Today's target is a ribose-phosphate pyrophosphokinase-like domain from Burkholderiales, possibly one domain of a longer protein. Enzymes of this family make PRPP, a building block for nucleotides. The target sequence was: MAYLFFSLPGCEALAAEIATKMCAQVGKITVRRFPDGESYVRLLHPVADSDVVIVCRLNQPDAKVVPLLWAAAAAREGGAASVGLVTPCLPYMRQDKVFSSGETVSARHFAALLSSEMNIPAAKAFGL

The site combined greasy and charged surface. One helix offered L14, I18 and M22, with E17 and K21 among them. Strands contributed Y3, D51, V53, G84, L85 and V86, and near the chain's end, loop residues N119 to P121 led into a short helix with A125 and F126.

Against it we placed a minibinder of 63 residues, which began as: QYELEFPIDGKITRKELKELKEEAEKKGFSVKIVELDDKRVVIMIWPKGKRRTPVYLYLHYKD

Structure prediction before any mutation:
């Protein structure tokens, strides 16, 4: 069982600290935008049979969710045994309940999205 | 489907962490705790017997 960490931009130091404590490697990753604004993500380290962990600070989450999903998808398609997420902050907590008619609970929808891509336990059920 | 309460401000006491671990284990999750230093901790939570999609929480001790 081997853990392999990838950091989205901005969490490189945290990923290195966790990986050191777990005696795990950190893989190189490219994250950028195409000229039309679409996210591009490439994992530059083999992931087959690894427990992949993506480290991402989701404090401005709208710009980061798609790169996160692409990194998770790339890991699964490359044969990772598992894909996990470390985030120093939980995103979309501004709308953890309906405050006015016409709104949604975005925290619930984000948790559902992560569950479909990463099989993360249902944190949304607790209204985080 | 599994339901756990997570600290939304990213802070936790050591007592609260122990309680979270116990609750998660009772609900069928495995938990691993990685102490980064005396102020910071990462916990890993995933369904027992499975390797899919661990949830990692990065937290600061507030005690």
């Amino acid at each position: 069982m081997a853990y392999l960490f990838f950091s989205l931009p901005g969490c490189e130091a945290l990923a290195a600290e966790i990986a050191t404590k777990m005696c795990a490697q950190v893989g190189k990753i490219t994250v950028r935008r195409f000229p039309d604004g679409e996210s591009y993500v490439r994992l530059l380290h083999p992931v087959a049979d690894s427990d992949v962990v993506i480290v991402c600070r989701l404090n401005q989450p709208d710009a980061k969710v798609v790169p996160l999903l692409w990194a998770a998808a790339a890991a699964r398609e490359g044969g990772a045994a598992s894909v996990g997420l470390v985030t120093p902050c939980l995103p979309y907590m501004r709308q953890d309940k309906v405050f006015s008619s016409g709104e949604t609970v975005s925290a619930r929808h984000f948790a559902a999205l992560l569950s479909s891509e990463m099989n993360i336990p249902a944190a949304k059920a607790f209204g985080l | 489907q599994y339901e756990l309460e997570f600290p939304i401000d990213g802070k936790i006491t050591r007592k609260e962490l122990k309680e979270l671990k116990e609750e998660a284990e009772k609900k069928g999750f495995s938990v691993k705790i990685v102490e980064l230093d005396d102020k910071r901790v990462v916990i890993m939570i995933w369904p027992k017997g499975k390797r899919r999609t661990p949830v990692y929480l990065y937290l600061h001790y507030k005690d």

In that starting model, the binder's V34, L36, V42 and M44 covered the first helix, with M44 also reaching Y3, and R40 formed a salt bridge with the target's E17. Binder residues Y56 and Y58 lay over the target's strands and nearby loop, R51 paired with D51, and E5 and F6 sat by F126 and A123. A word of caution: nobody measured any of this. The structures are a model's predictions, and so is every verdict on binding.

The first step was R52H, in a binder loop. R52 only grazed the target's S82 and N119. With R52H in place, the binder was predicted to match the reference, which stayed as it was. H52 made the same light contacts, so there was probably little at this position to gain or lose in that pose.

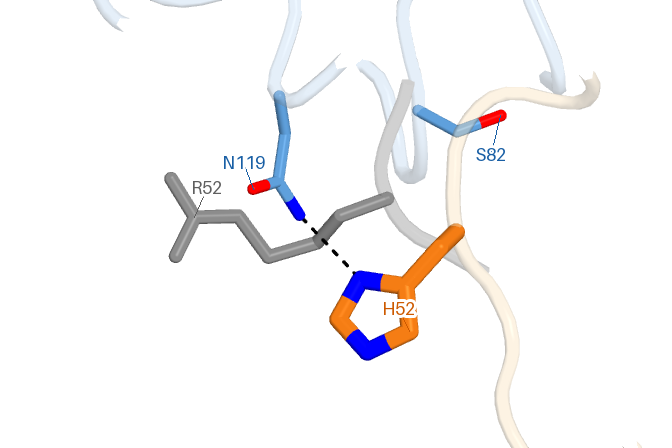
R52H close-up, with the old side chain in gray, the new one in orange, and target residues S82 and N119 in blue. The close-ups each come from a single predicted structure, whose polar contacts are dashed; the description keeps to bonds found in a majority of the models.

The next step was F6Y, in the loop near the binder's start, where F6 rested against the target's A123. Following F6Y, this binder was predicted to bind the target far more tightly, and Y6 was carried forward. The pose shifted: Y6 now lay against F126, and R52 gained contacts with M1 and A81 plus a salt bridge with D51, while T53 lost I120. That new charge pairing probably contributed to the gain.

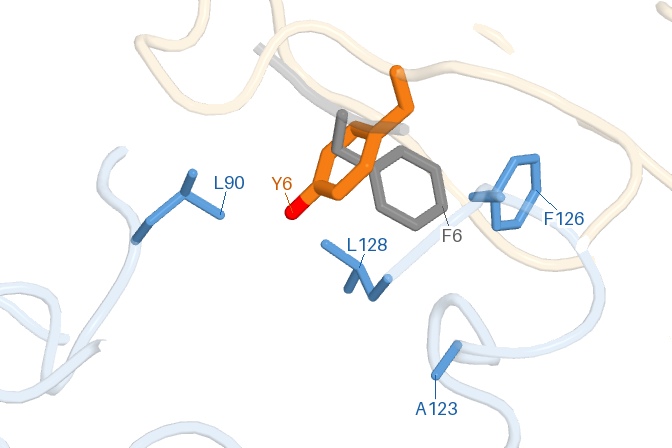
F6Y close-up, with target residues L90, A123, F126 and L128.

Then came L36V, on the binder's first strand, where L36 sat on the target's I18. The L36V change was predicted to hurt binding badly, so L36 stayed. V36 made only glancing contact with E17, I18 and K21, and farther away V55 lost N119 and L57 lost P121. The shorter side chain likely filled the space over the helix less well.

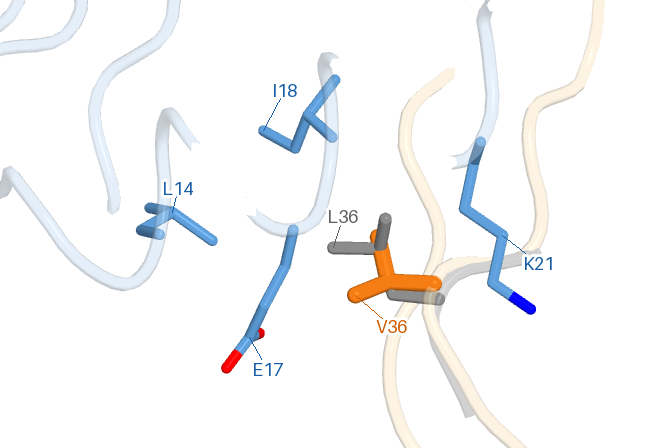
L36V close-up, with target residues L14, E17, I18 and K21.

E5N changed a loop residue that, in the current reference, had no lasting contact with the target. With E5N, the modelled binder held the target much less firmly, and E5 was kept. N5 skimmed F126, but the pose shifted and R52 lost M1, A81 and its salt bridge with D51. Losing that charge pair may explain much of the drop, though the contacts don't show why a mutation at position 5 would cause it.

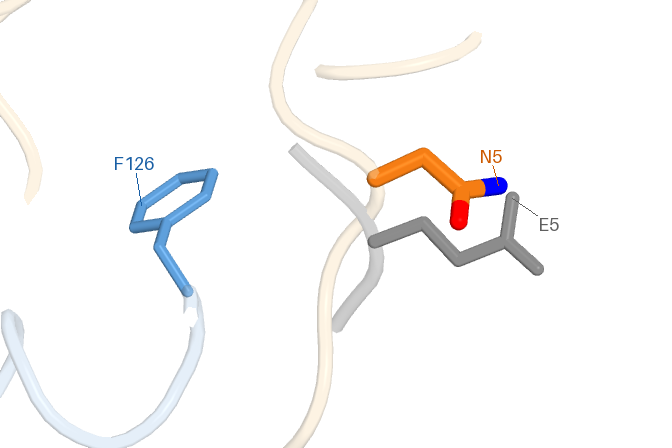
E5N close-up, with target residue F126.

Y56F removed a single hydroxyl from the binder's third strand. Y56 had been lying against V53, G84, L85 and V86. With Y56F in place, the binder was predicted to fall far short of the reference, and Y56 remained. F56 kept V53 and V86 but traded G84 and L85 for Y3 and M22, and neighboring contacts were rearranged, with Y58 losing V86. Since the aromatic ring was still there, the missing polar group is the likeliest culprit.

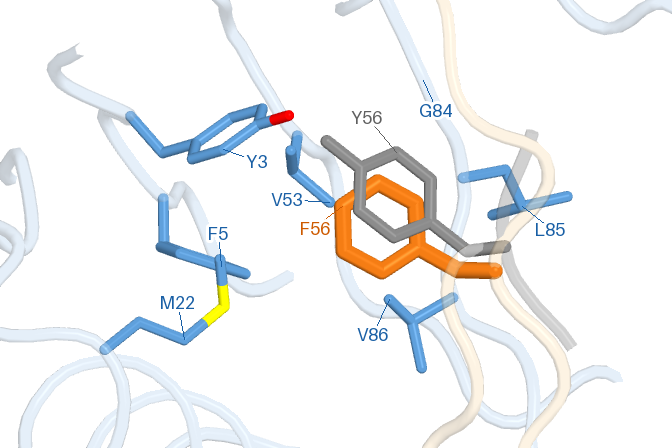
Y56F close-up, with target residues Y3, F5, M22, V53, G84, L85 and V86.

Position 52 came up again with R52K. By now R52 was touching M1 and A81 and pairing with D51. Following R52K, this binder was expected to bind the target less tightly, so the arginine stayed. K52 made no lasting contact at all, and V55 and Y58 each lost a neighbor. Lysine is also positive, so charge alone was apparently not enough here; arginine's larger, flatter head group may have mattered.

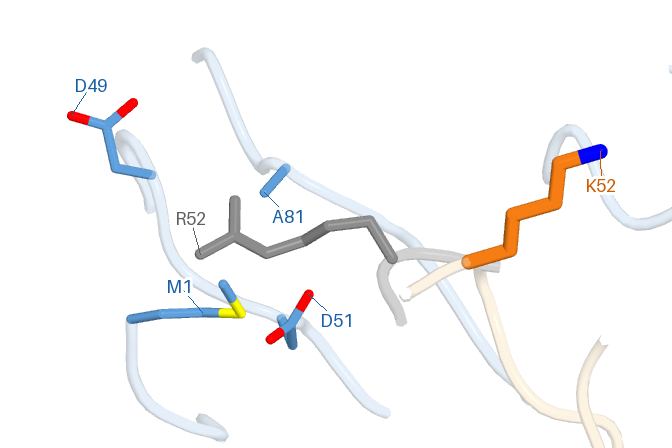
R52K close-up on the Y6 design, with target residues M1, D49, D51 and A81.

L4F put a bulkier ring in the loop near the binder's start, where L4 had packed against the target's F126. The L4F change was predicted to hurt binding severely, and L4 was retained. F4 lost F126 and merely brushed A125, while V55, L57 and Y58 also gave up contacts. The larger ring probably didn't fit the space that leucine had filled.

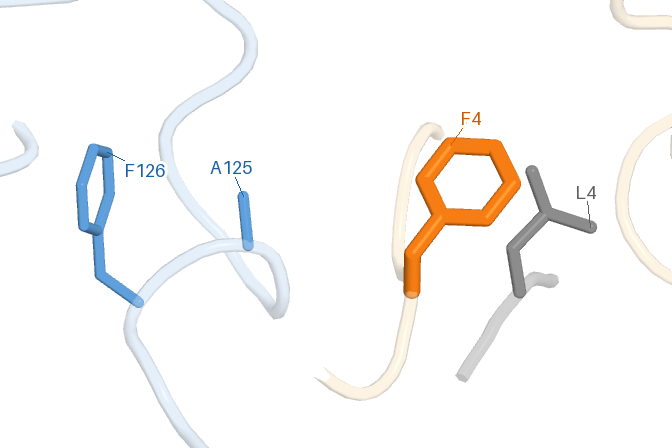
L4F close-up, with target residues A125 and F126.

G10Q gave a side chain to a loop position that had none, and G10 had made no lasting contact. With G10Q, the modelled binder held the target more firmly, and Q10 joined Y6 in the reference. The pose shifted, and the new side chain hydrogen-bonded to the backbone of the target's T87 and L90 while also packing on L90. A polar side chain able to reach exposed backbone is a plausible source of the gain.

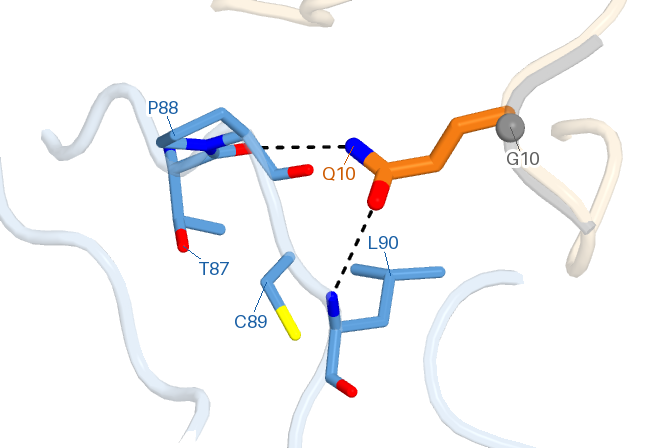
G10Q close-up, with target residues T87, P88, C89 and L90.

E35R reversed a charge on the first strand, where E35 lightly touched the target's K21. With E35R in place, the binder was predicted to trail the reference by a wide margin, and E35 stayed. R35 also touched K21 only lightly, but the whole pose was different. Setting a positive charge beside a lysine would be expected to cause repulsion.

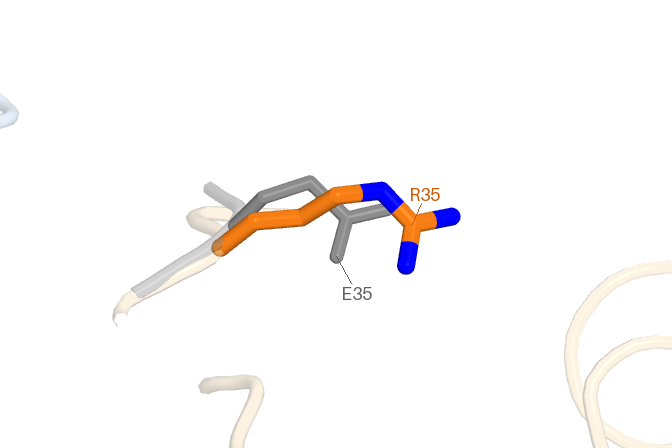
E35R close-up, with no target residue near enough to be drawn.

E35L tested the same position without any charge, starting again from that light touch on K21. Following E35L, this binder was predicted to bind the target far less tightly, so the glutamate was kept. L35 still only brushed K21, and the pose shifted. Both mutations removed the negative charge facing that lysine, which may be what they had in common.

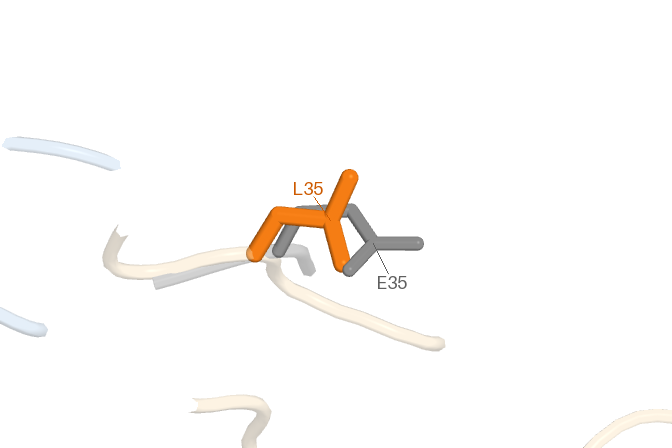
E35L close-up, with no target residue near enough to be drawn.

Next, two mutations came together, R40H and R52Y. R40 held a salt bridge with the target's E17; R52 packed on M1, paired with D51 and hydrogen-bonded to the backbone of D49. The R40H and R52Y pair was predicted to hurt binding badly, and both arginines stayed. The model gave no trustworthy pose, so there were no new contacts to read. Two salt bridges were put at risk at once, and we can't say which mutation did more harm.

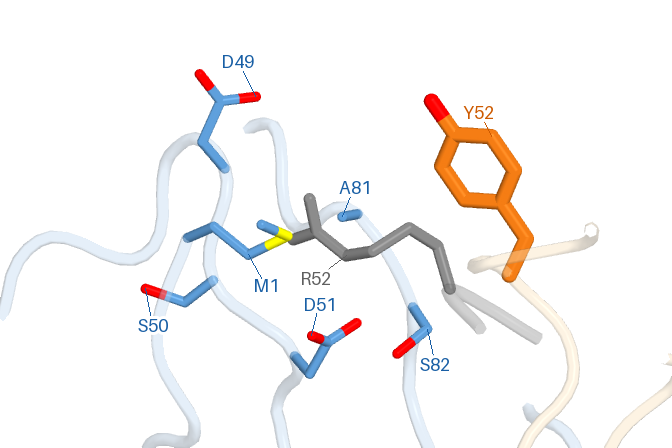
R52Y close-up, the variant laid onto the earlier design's pose, with target residues M1, D49, S50, D51, A81 and S82.

Another pair followed, L36Y with R51M. L36 still sat on I18, while R51 just grazed Y3. With L36Y and R51M, the modelled binder held the target far less firmly, and neither was kept. Again the pose was too uncertain to interpret. A tyrosine may have been too large for leucine's place, but R51M changed at the same time, so the blame can't be assigned.

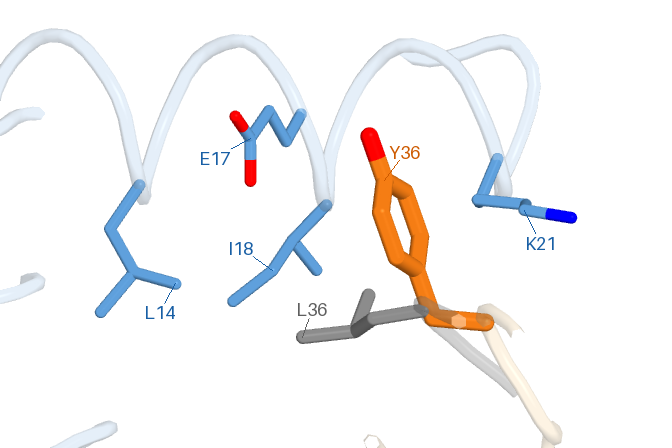
L36Y close-up, with target residues L14, E17, I18 and K21.

E3K flipped a charge near the binder's start, at a residue with no lasting contact with the target. With E3K in place, the binder was predicted to do far worse than the reference, so E3 remained. K3 made no lasting contact either. The pose shifted and I45 picked up F126, but nothing in these contacts explains so large a loss.

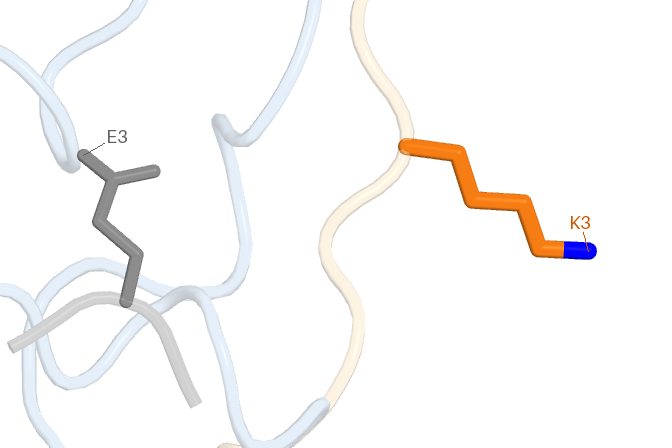
E3K close-up, the old binder laid onto the new pose, with no target residue near enough to be drawn.

Q10H returned to the loop where Q10 packed on L90 and hydrogen-bonded to the backbone of T87 and L90. Following Q10H, this binder was predicted to bind the target much less tightly, and Q10 stayed. H10 packed on C89 and L90 but made neither hydrogen bond. Y56 gained L85 while Y58 lost V86. Losing the two hydrogen bonds is the simplest explanation.

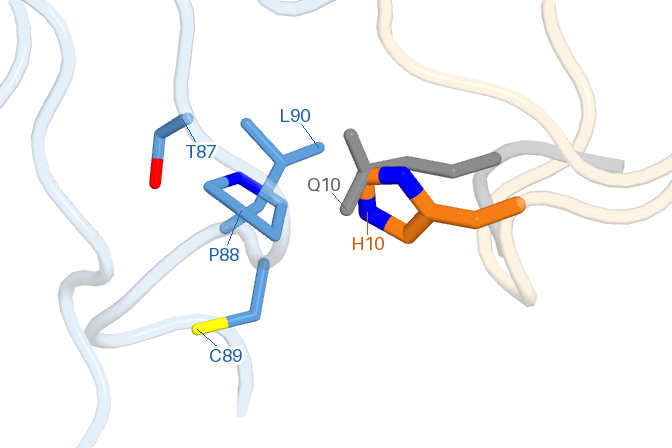
Q10H close-up, with target residues T87, P88, C89 and L90.

R52K was then tried once more, now on the reference carrying Q10, where R52 packed on M1, paired with D51 and hydrogen-bonded to the backbone of D49. The R52K change was predicted to hurt binding, this time by a large margin, and R52 was kept. K52 again found no lasting contact, though R51 moved onto M1 and T53 onto S82. As before, a positive charge alone seemed a poor substitute for arginine.

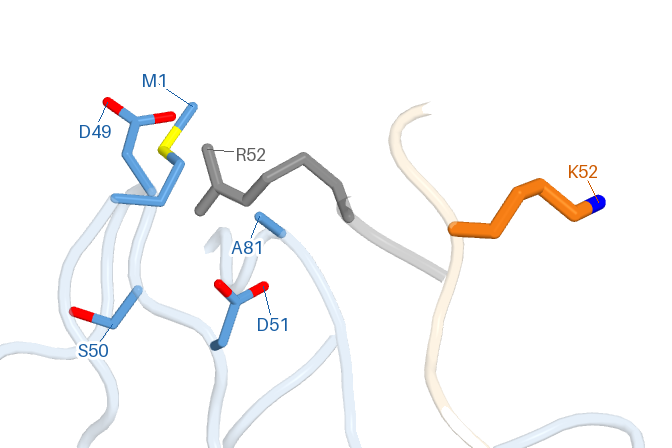
R52K close-up on the Q10 design, with target residues M1, D49, S50, D51 and A81.

Then Y6L and P54A were made together. Y6 packed on P121 and A125, and P54 lightly touched S82 and N119. With Y6L and P54A, the modelled binder held the target more firmly, and both were carried forward. L6 kept P121 and A125, added F126, and formed a backbone hydrogen bond with A125. The backbone of A54 hydrogen-bonded to N119, as did that of R52, and R51 formed a salt bridge with D51. Leucine probably suited this greasy patch, but the two mutations were never separated, so they share the credit.

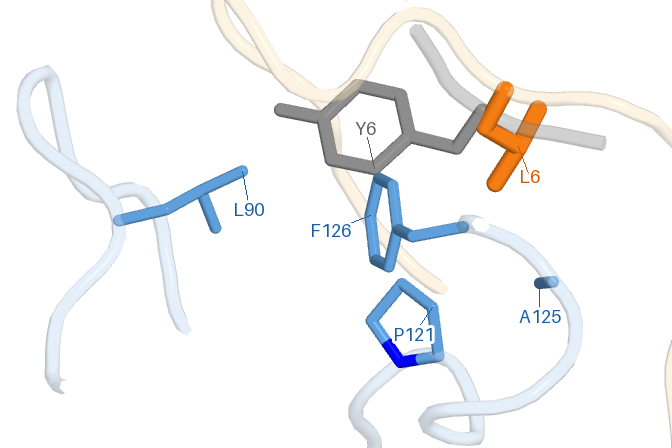
Y6L close-up, with target residues L90, P121, A125 and F126.

That was the best design overall, predicted to be far better than the start, with a confidently modelled interface. It carried Y6L in place of the original F6, along with G10Q and P54A: QYELELPIDQKITRKELKELKEEAEKKGFSVKIVELDDKRVVIMIWPKGKRRTAVYLYLHYKD

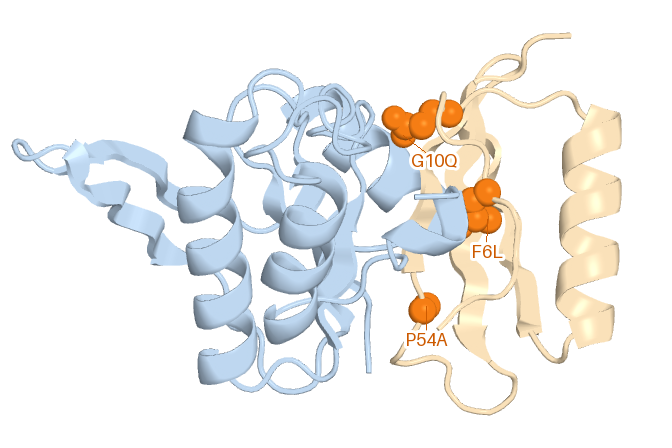
The whole final complex, with the target in pale blue, the binder in pale orange, and the side chains that differ from the start as orange spheres.

So what did this target want? Over its first helix, the predictions favored greasy side chains at 34, 36, 42 and 44, with leucine at 36: valine failed there alone, and tyrosine failed alongside R51M. R40 answered E17, though it was only ever changed together with R52. At 35 they favored glutamate near K21 over arginine or leucine.

Around D51, they favored arginines at 51 and 52. Lysine at 52 lost twice; histidine was neutral there only in the starting pose, where R52 did little. Position 10 wanted a side chain that could hydrogen-bond to the backbone of T87 and L90, which glutamine did and histidine did not. Tyrosine was favored at 56, and leucine at 4, near F126. At 6, tyrosine beat phenylalanine, and leucine did better still, though only in company with P54A.

What to avoid, then, is trimming or swelling the greasy contacts, giving up the charge partners of E17 and D51, and treating residues without contacts as free to change. E3 and E5 barely met the target, yet the predictions favored leaving both alone, for reasons the contacts don't fully explain.